Designing a minibinder against an anti-sigma factor antagonist

The site on this anti-sigma factor antagonist posed a problem of mixed chemistry. Hydrophobic side chains lay among acidic groups and arginines, and burying the former risks stripping water from the charged groups beside them. Structures and effects on binding were all computed, and none was measured.

Target sequence: MNGQSSNQPFIVRAHGEIDLDAAPSLRRALATALESHREVVLDLSEVTFMDCAGLGALVRARAQADRCGARLVLRGAGRRVVRLLKLTGLHRRLAVEP

Starting 94-residue binder: SKLTPEEIADQKKAMAKLYAKMTPSQKAEADKLMAFIADVAKNGSKEELGRVFRKVVRELLDKLDELGDKATEPDEAYISYILTGPLLFWLAAN

In silico complex, binder last:
Amino acid sequence: MNGQSSNQPFIVRAHGEIDLDAAPSLRRALATALESHREVVLDLSEVTFMDCAGLGALVRARAQADRCGARLVLRGAGRRVVRLLKLTGLHRRLAVEP
Amino acid sequence: SKLTPEEIADQKKAMAKLYAKMTPSQKAEADKLMAFIADVAKNGSKEELGRVFRKVVRELLDKLDELGDKATEPDEAYISYILTGPLLFWLAAN
């Protein structure tokens, strides 16, 4: 390990449908990234569907980011995911960028 | 981990406002569906709960897309209510 300190965001990429089966892997990836990085970007550009299990993973990751003093940003969410975030009110609690 | 008590209270208040906007028929349907989801969360397997959540969310979003500009305020309130409710059950269980 070269030991180089970086303030560059770490990118976690998600793909396909984020449901009960996929949410645990996403939660783990976000948790690990947030332990090691001050800024984590979740790239949702290849996510086609998300349900409450997926939303739960996002809420938990945001809570961890707050505890760790890290920043979590959602980026690239498609129309259905954005609509889900708005319908549930989570768009006001999560940092969401195009 | 879990949502804070303040976050849960905010979500419950939001759900009550959505419920109030629904028609009597939509309220009855919502009550039945929420009871069904709660039963699955309590008595079913994790896999069964996941299949139910996925189906409910997909059907609601497809319905909203189908309605388009014809979606009424009660329709949108109903869909939002159902989506928000399962999230609370999921977070409470985990």

Each mutant was made from, and compared with, the best design so far, called the working design. Mutations always refer to the binder and were carried forward only where stated.

1. Val57Leu/Leu64Asp enlarged one hydrophobic residue in helix 3 and made another acidic. Their original partners were unknown, because the starting binder could not be placed reliably on the target. The mutant ranked lower. Its placement was also uncertain, so no contact explained the result.

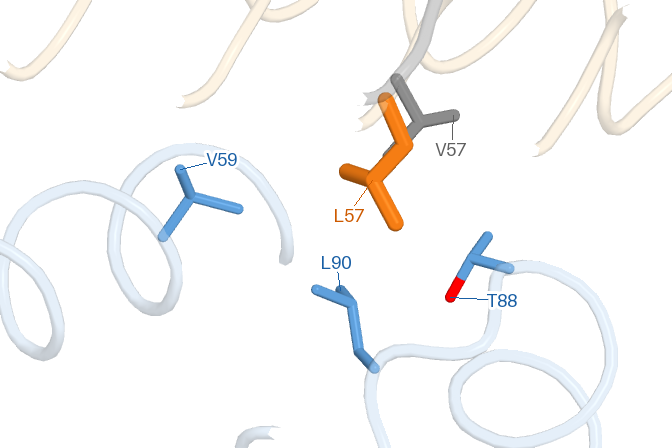
Val57Leu near target Val59, Thr88 and Leu90, with the old binder overlaid on the new pose, the old side chain gray, the new one orange and target residues blue. Only one of the repeated predictions is pictured each time, with dashes for its possible hydrogen bonds; the description keeps to bonds found in a majority of the models.

2. Asp65Glu lengthened an acidic side chain in helix 3 that had no assignable partner. Predicted affinity decreased. No dependable binding mode emerged to suggest why.

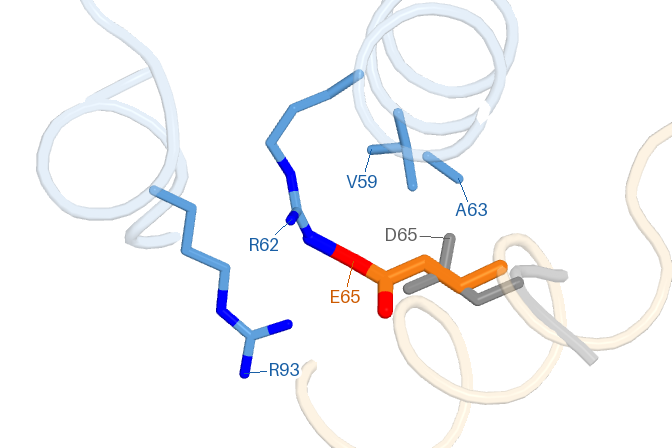
Asp65Glu near target Val59, Arg62, Ala63 and Arg93, with the old binder overlaid on the new pose.

3. Leu61Glu put a charge in place of another helix 3 leucine whose contacts were unknown. The mutation was expected to hurt. The complex remained too uncertain to interpret.

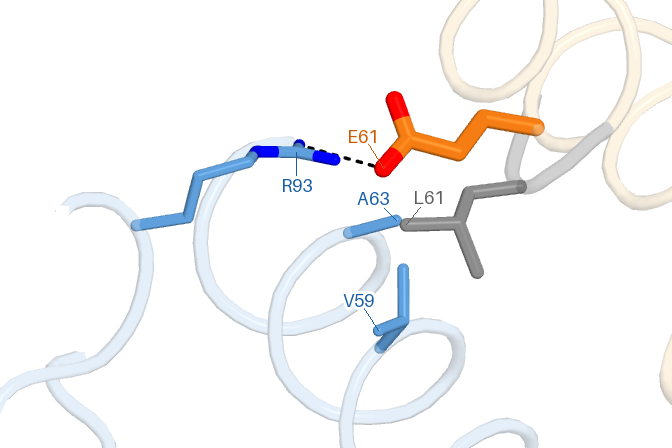
Leu61Glu near target Val59, Ala63 and Arg93, with the old binder overlaid on the new pose.

4. Trp90Met exchanged a bulky ring in helix 4, also without defined contacts, for a flexible chain. Predicted affinity increased greatly, and this became the working design. The binder now had a credible pose, with Met90 against target Leu20, Cys52 and Ala53 and its backbone hydrogen-bonded to target Arg60. Methionine may have fitted more easily in these particular surroundings.

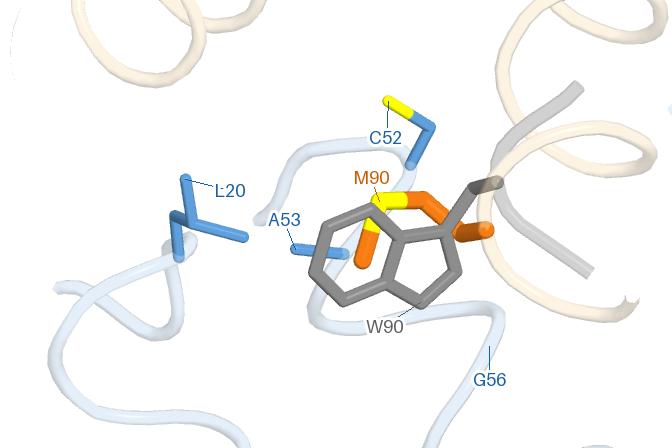
Trp90Met beside target Leu20, Cys52, Ala53 and Gly56.

5. Arg58Glu reversed the charge of a helix 3 residue that formed a salt bridge with target Glu17 and lay against Phe49. The mutant was expected to be a weaker binder. Glutamate kept the Phe49 contact but lost the bridge, and probably suffered from facing another acid.

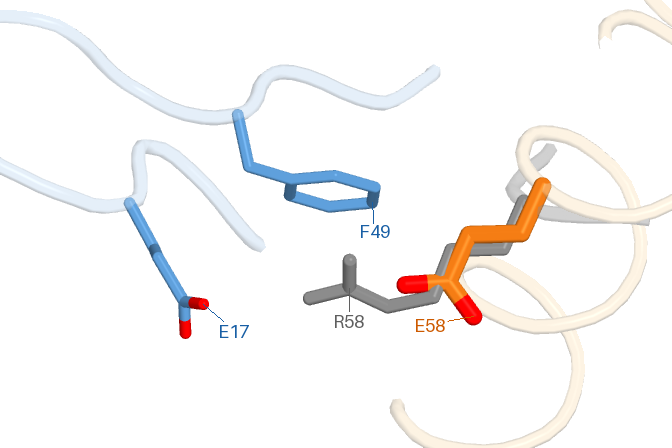
Arg58Glu beside target Glu17 and Phe49.

6. Arg54Met neutralized a helix 3 residue that paired with target Glu17 and Asp19 and rested on Phe49. It ranked far lower. The binder could no longer be placed reliably, suggesting that a long side chain needed positive charge to anchor it here.

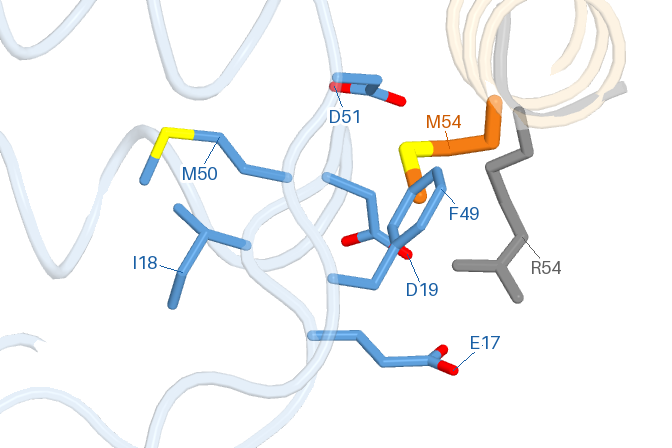
Arg54Met near target Glu17, Asp19, Phe49 and Asp51, with the mutant overlaid on the earlier pose.

7. Arg54His/Met90Arg replaced the same arginine along with the methionine that covered target Leu20, Cys52 and Ala53. Predicted affinity decreased sharply. His54 hydrogen-bonded to target Asp19 but formed no salt bridge, while Arg90 kept the Ala53 contact and approached target Arg60. Lost attraction and new repulsion could both have contributed.

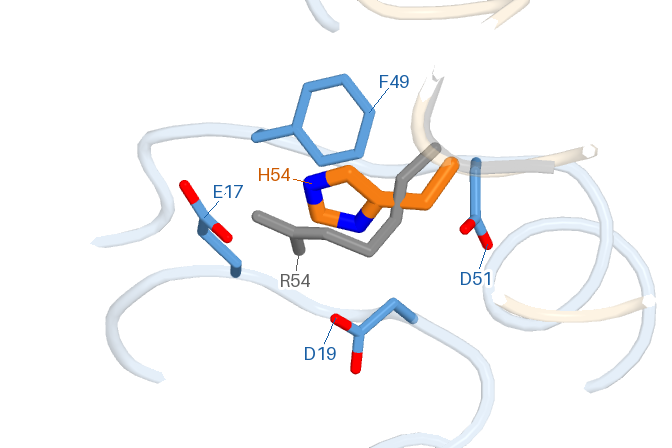
Arg54His beside target Glu17, Asp19, Phe49 and Asp51.

8. Lys2Gly/Leu83Val removed an N-terminal side chain with no lasting contact and shortened a helix 4 residue lying on target Leu84 and Leu87. The pair was expected to help, and both entered the working design. The Gly2 backbone hydrogen-bonded to target Arg62, and Val83 met target Leu84 and Thr88. In helix 1, binder Glu7 gained a salt bridge to target Arg62, and binder Gln11 a hydrogen bond to the target's Thr88 backbone. Closer engagement of the N-terminal region may explain the gain, though neither mutation was tested alone.

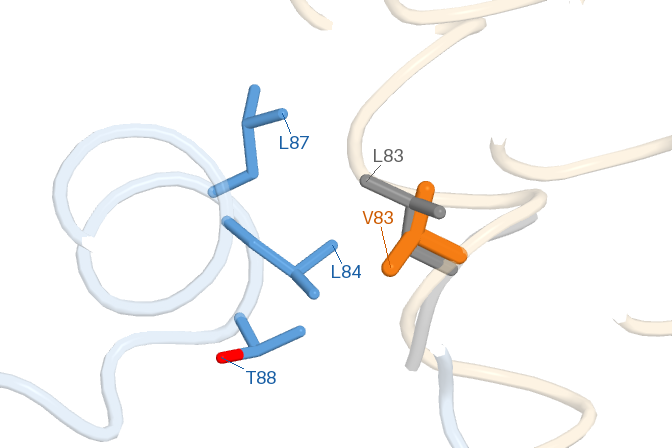
Leu83Val beside target Leu84, Leu87 and Thr88.

9. Ser80Val/Asn94Gln altered a helix 4 serine that hydrogen-bonded to the backbone of target Leu87, and the terminal asparagine, which grazed target Arg60. The mutant was expected to be a much weaker binder. Val80 still touched that leucine but had no hydroxyl to bond with, and Gln94 only brushed target Arg27 and Arg60. The new helix 1 bonds also disappeared. Losing the hydroxyl was a plausible, though not isolated, cause.

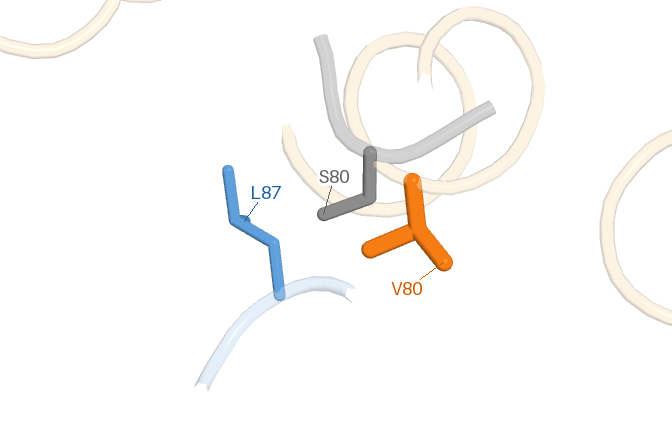
Ser80Val beside target Leu87.

10. Arg54Tyr/Leu61Glu replaced the partner of target Glu17 and Asp19, together with a leucine lying along target Arg80 and Arg83. It ranked far lower. The binder adopted another pose, with Tyr54 near target Val59, Arg62 and Asp66, and Glu61 paired with target Arg27 and Arg60. These contacts apparently could not make up for the arrangement they displaced.

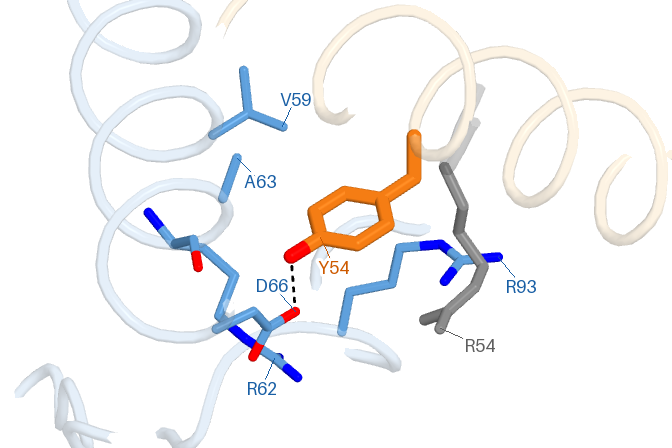
Arg54Tyr near target Val59, Arg62, Ala63, Asp66 and Arg93, with the old binder overlaid on the new pose.

11. Phe53Leu trimmed a helix 3 residue that rested on target Cys52. Predicted affinity was essentially unchanged. Leu53 only skimmed target Asp51 and Ala53, but binder Leu87 now reached Cys52, perhaps compensating.

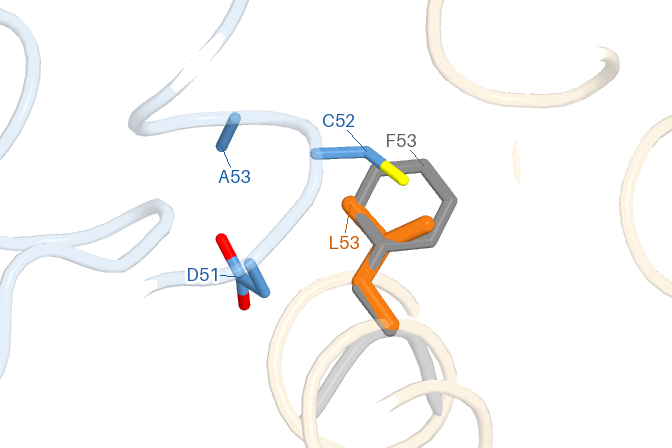
Phe53Leu beside target Asp51, Cys52 and Ala53.

12. Asp62Leu/Leu87Lys changed a helix 3 aspartate paired with target Arg80 and a helix 4 leucine nestled against target Leu55, Thr88 and Leu90. The combination was expected to hurt badly. The pose changed, leaving Leu62 without a regular partner and Lys87 on target Thr88, close to the like charge of Arg92. Either the broken bridge or the lost hydrophobic packing could have been responsible.

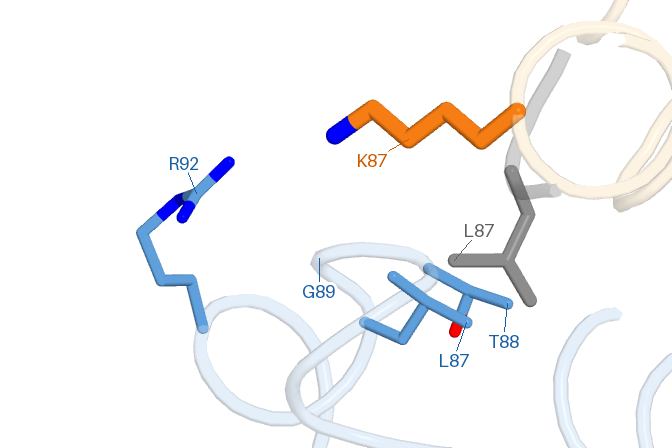
Binder Leu87Lys near target Leu87, Thr88, Gly89 and Arg92, with the old binder overlaid on the new pose.

13. Pro86Gly/Met90Trp changed residues a turn apart in helix 4, where proline touched target Cys52 and methionine touched target Leu20 and Ala53. The mutant was expected to be a stronger binder and became the working design. Gly86 scarcely reached the target, while Trp90 covered Leu20, Cys52 and Ala53, and binder Asp10 gained a salt bridge to target Arg93. Tryptophan had ranked far below methionine when Pro86 was present, so removing proline may have made room for the ring or let the helix adjust.

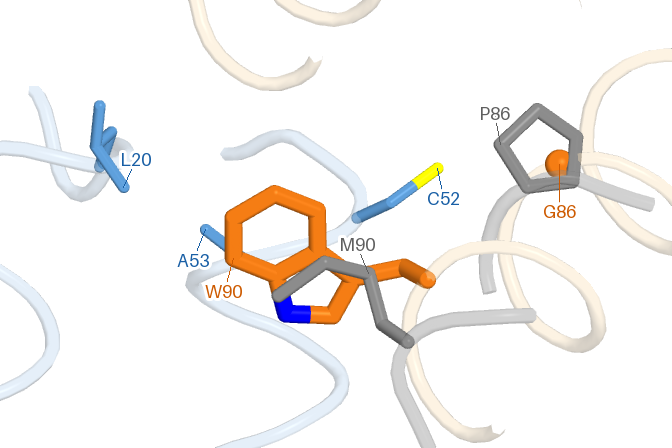
Pro86Gly/Met90Trp beside target Leu20, Cys52 and Ala53.

14. Gly2Met/Leu91Tyr enlarged both the glycine whose backbone bonded to target Arg62 and a helix 4 leucine seated on target Val59. Predicted affinity decreased steeply. Met2 made no persistent contact, Tyr91 only grazed target Val59 and Leu90, and binder Ser1 lost its backbone bond to target Arg60. Added bulk at either position may have prevented a close fit.

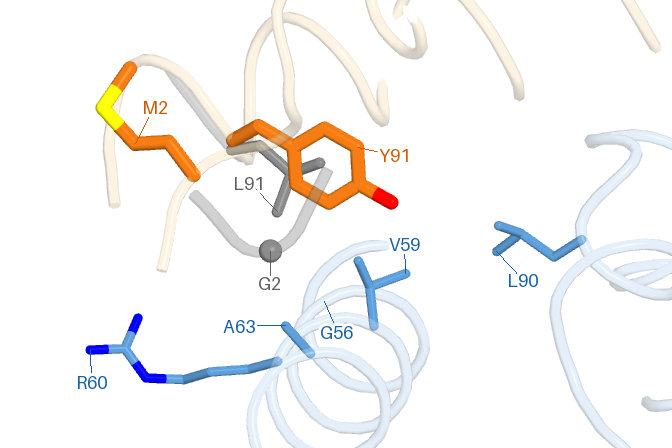
Gly2Met/Leu91Tyr with target Gly56, Val59, Arg60, Ala63 and Leu90.

15. Arg54Lys/Val83Leu exchanged the arginine then contacting target Asp19 and Phe49, and the valine on target Leu84, Leu87 and Thr88. The mutant ranked about level with the working design. Lys54 bridged to target Glu17 and Asp19, and Leu83 kept the leucine contacts, suggesting that both positions tolerated similar chemistry.

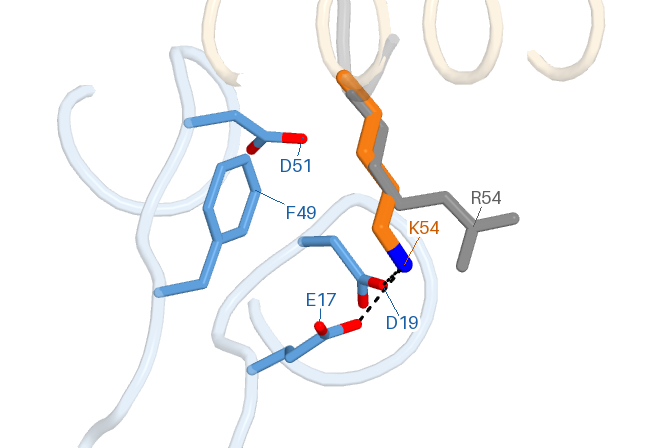
Arg54Lys beside target Glu17, Asp19, Phe49 and Asp51.

16. Asp65His replaced the helix 3 acid that paired with target Arg79 and Arg80. It was expected to hurt. Histidine found no stable partner, probably because a mostly neutral ring could not substitute for a carboxylate.

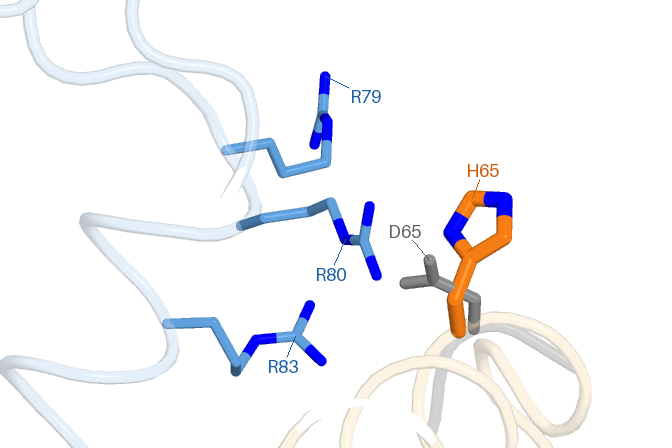
Asp65His beside target Arg79, Arg80 and Arg83.

17. Ser25Glu/Arg54Lys changed a helix 2 serine with no consistent contact and, again, the arginine on target Asp19 and Phe49. Predicted affinity held about steady. Glu25 stayed unengaged, and Lys54 again paired with target Glu17 and Asp19, supporting the idea that positive charge was what mattered there.

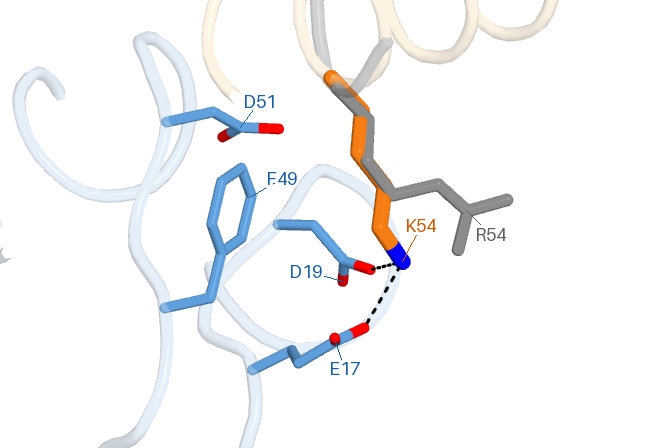
Arg54Lys with target Glu17, Asp19, Phe49 and Asp51.

18. Glu76Ile put a hydrophobic side chain at a helix 4 position that just reached target Leu87. It was expected to make little difference. Isoleucine touched that leucine just as lightly, so the position was probably peripheral.

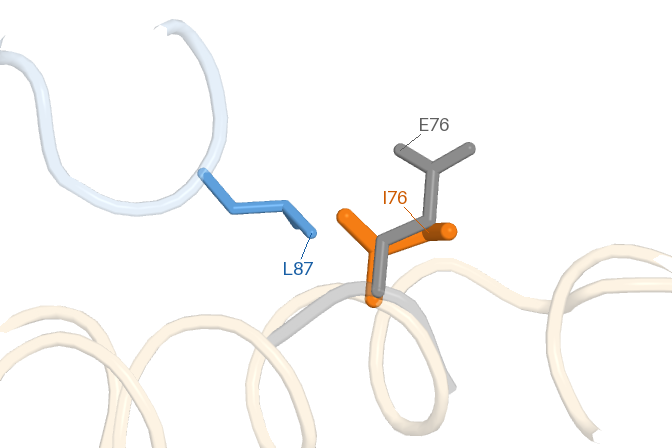
Glu76Ile beside target Leu87.

19. Ser1Gln/Leu64Glu altered the first residue, backbone-bonded to target Arg60, and a leucine lying against target Arg83. The ranking hardly moved. Gln1 kept the backbone bond, while Glu64 kept the packing and added a salt bridge to Arg83. The cost of partly dehydrating those charges may have offset their attraction.

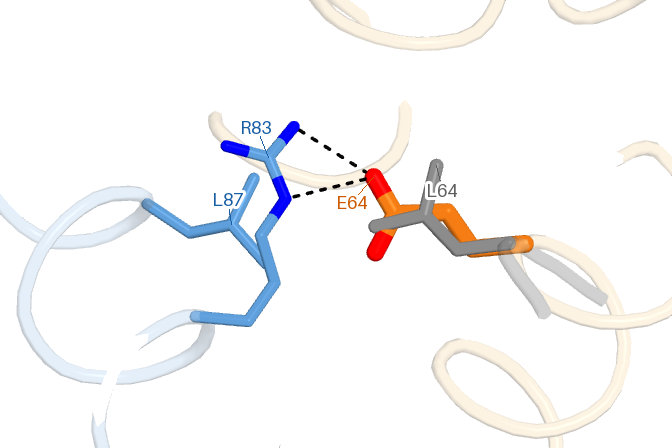
Leu64Glu beside target Arg83 and Leu87.

The best design overall was mutant 13, which ranked far higher than the start and had a confidently predicted interface. Because position 90 had returned to tryptophan, it differed from the start only by Lys2Gly/Leu83Val/Pro86Gly.

Final sequence: SGLTPEEIADQKKAMAKLYAKMTPSQKAEADKLMAFIADVAKNGSKEELGRVFRKVVRELLDKLDELGDKATEPDEAYISYIVTGGLLFWLAAN

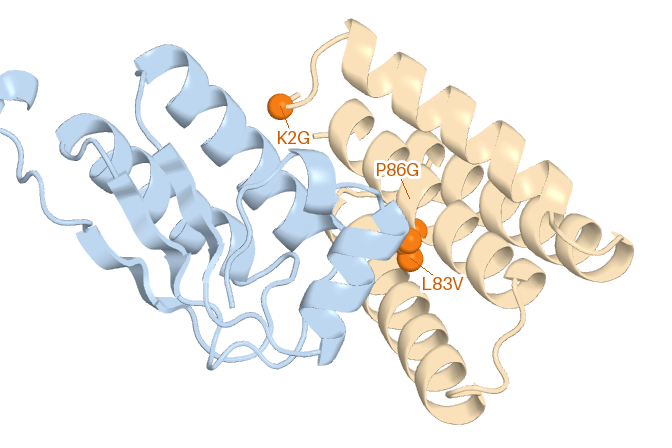
The final complex, with the target pale blue, the binder pale orange and the side chains that differ from the start as orange spheres.

The predictions favored complementary charges along binder helix 3: arginine or lysine at 54 and arginine at 58 facing target Glu17, Asp19 and Phe49, and aspartates at 62 and 65 facing target Arg79 and Arg80. Along helix 4 they favored hydrophobic packing, with valine or leucine at 83, leucines at 87 and 91, and methionine at 90 or, better, tryptophan together with Gly86. Binder Ser80 and Gly2 supplied hydrogen bonds, while positions 25, 53 and 76 tolerated the substitutions tried.

The predictions disfavored removing or reversing the charges at binder positions 54, 58 and 65. On the less direct evidence of double mutants, they also argued against positive charge at 87 or 90, added bulk at 2 or 91, and loss of the hydroxyl at 80.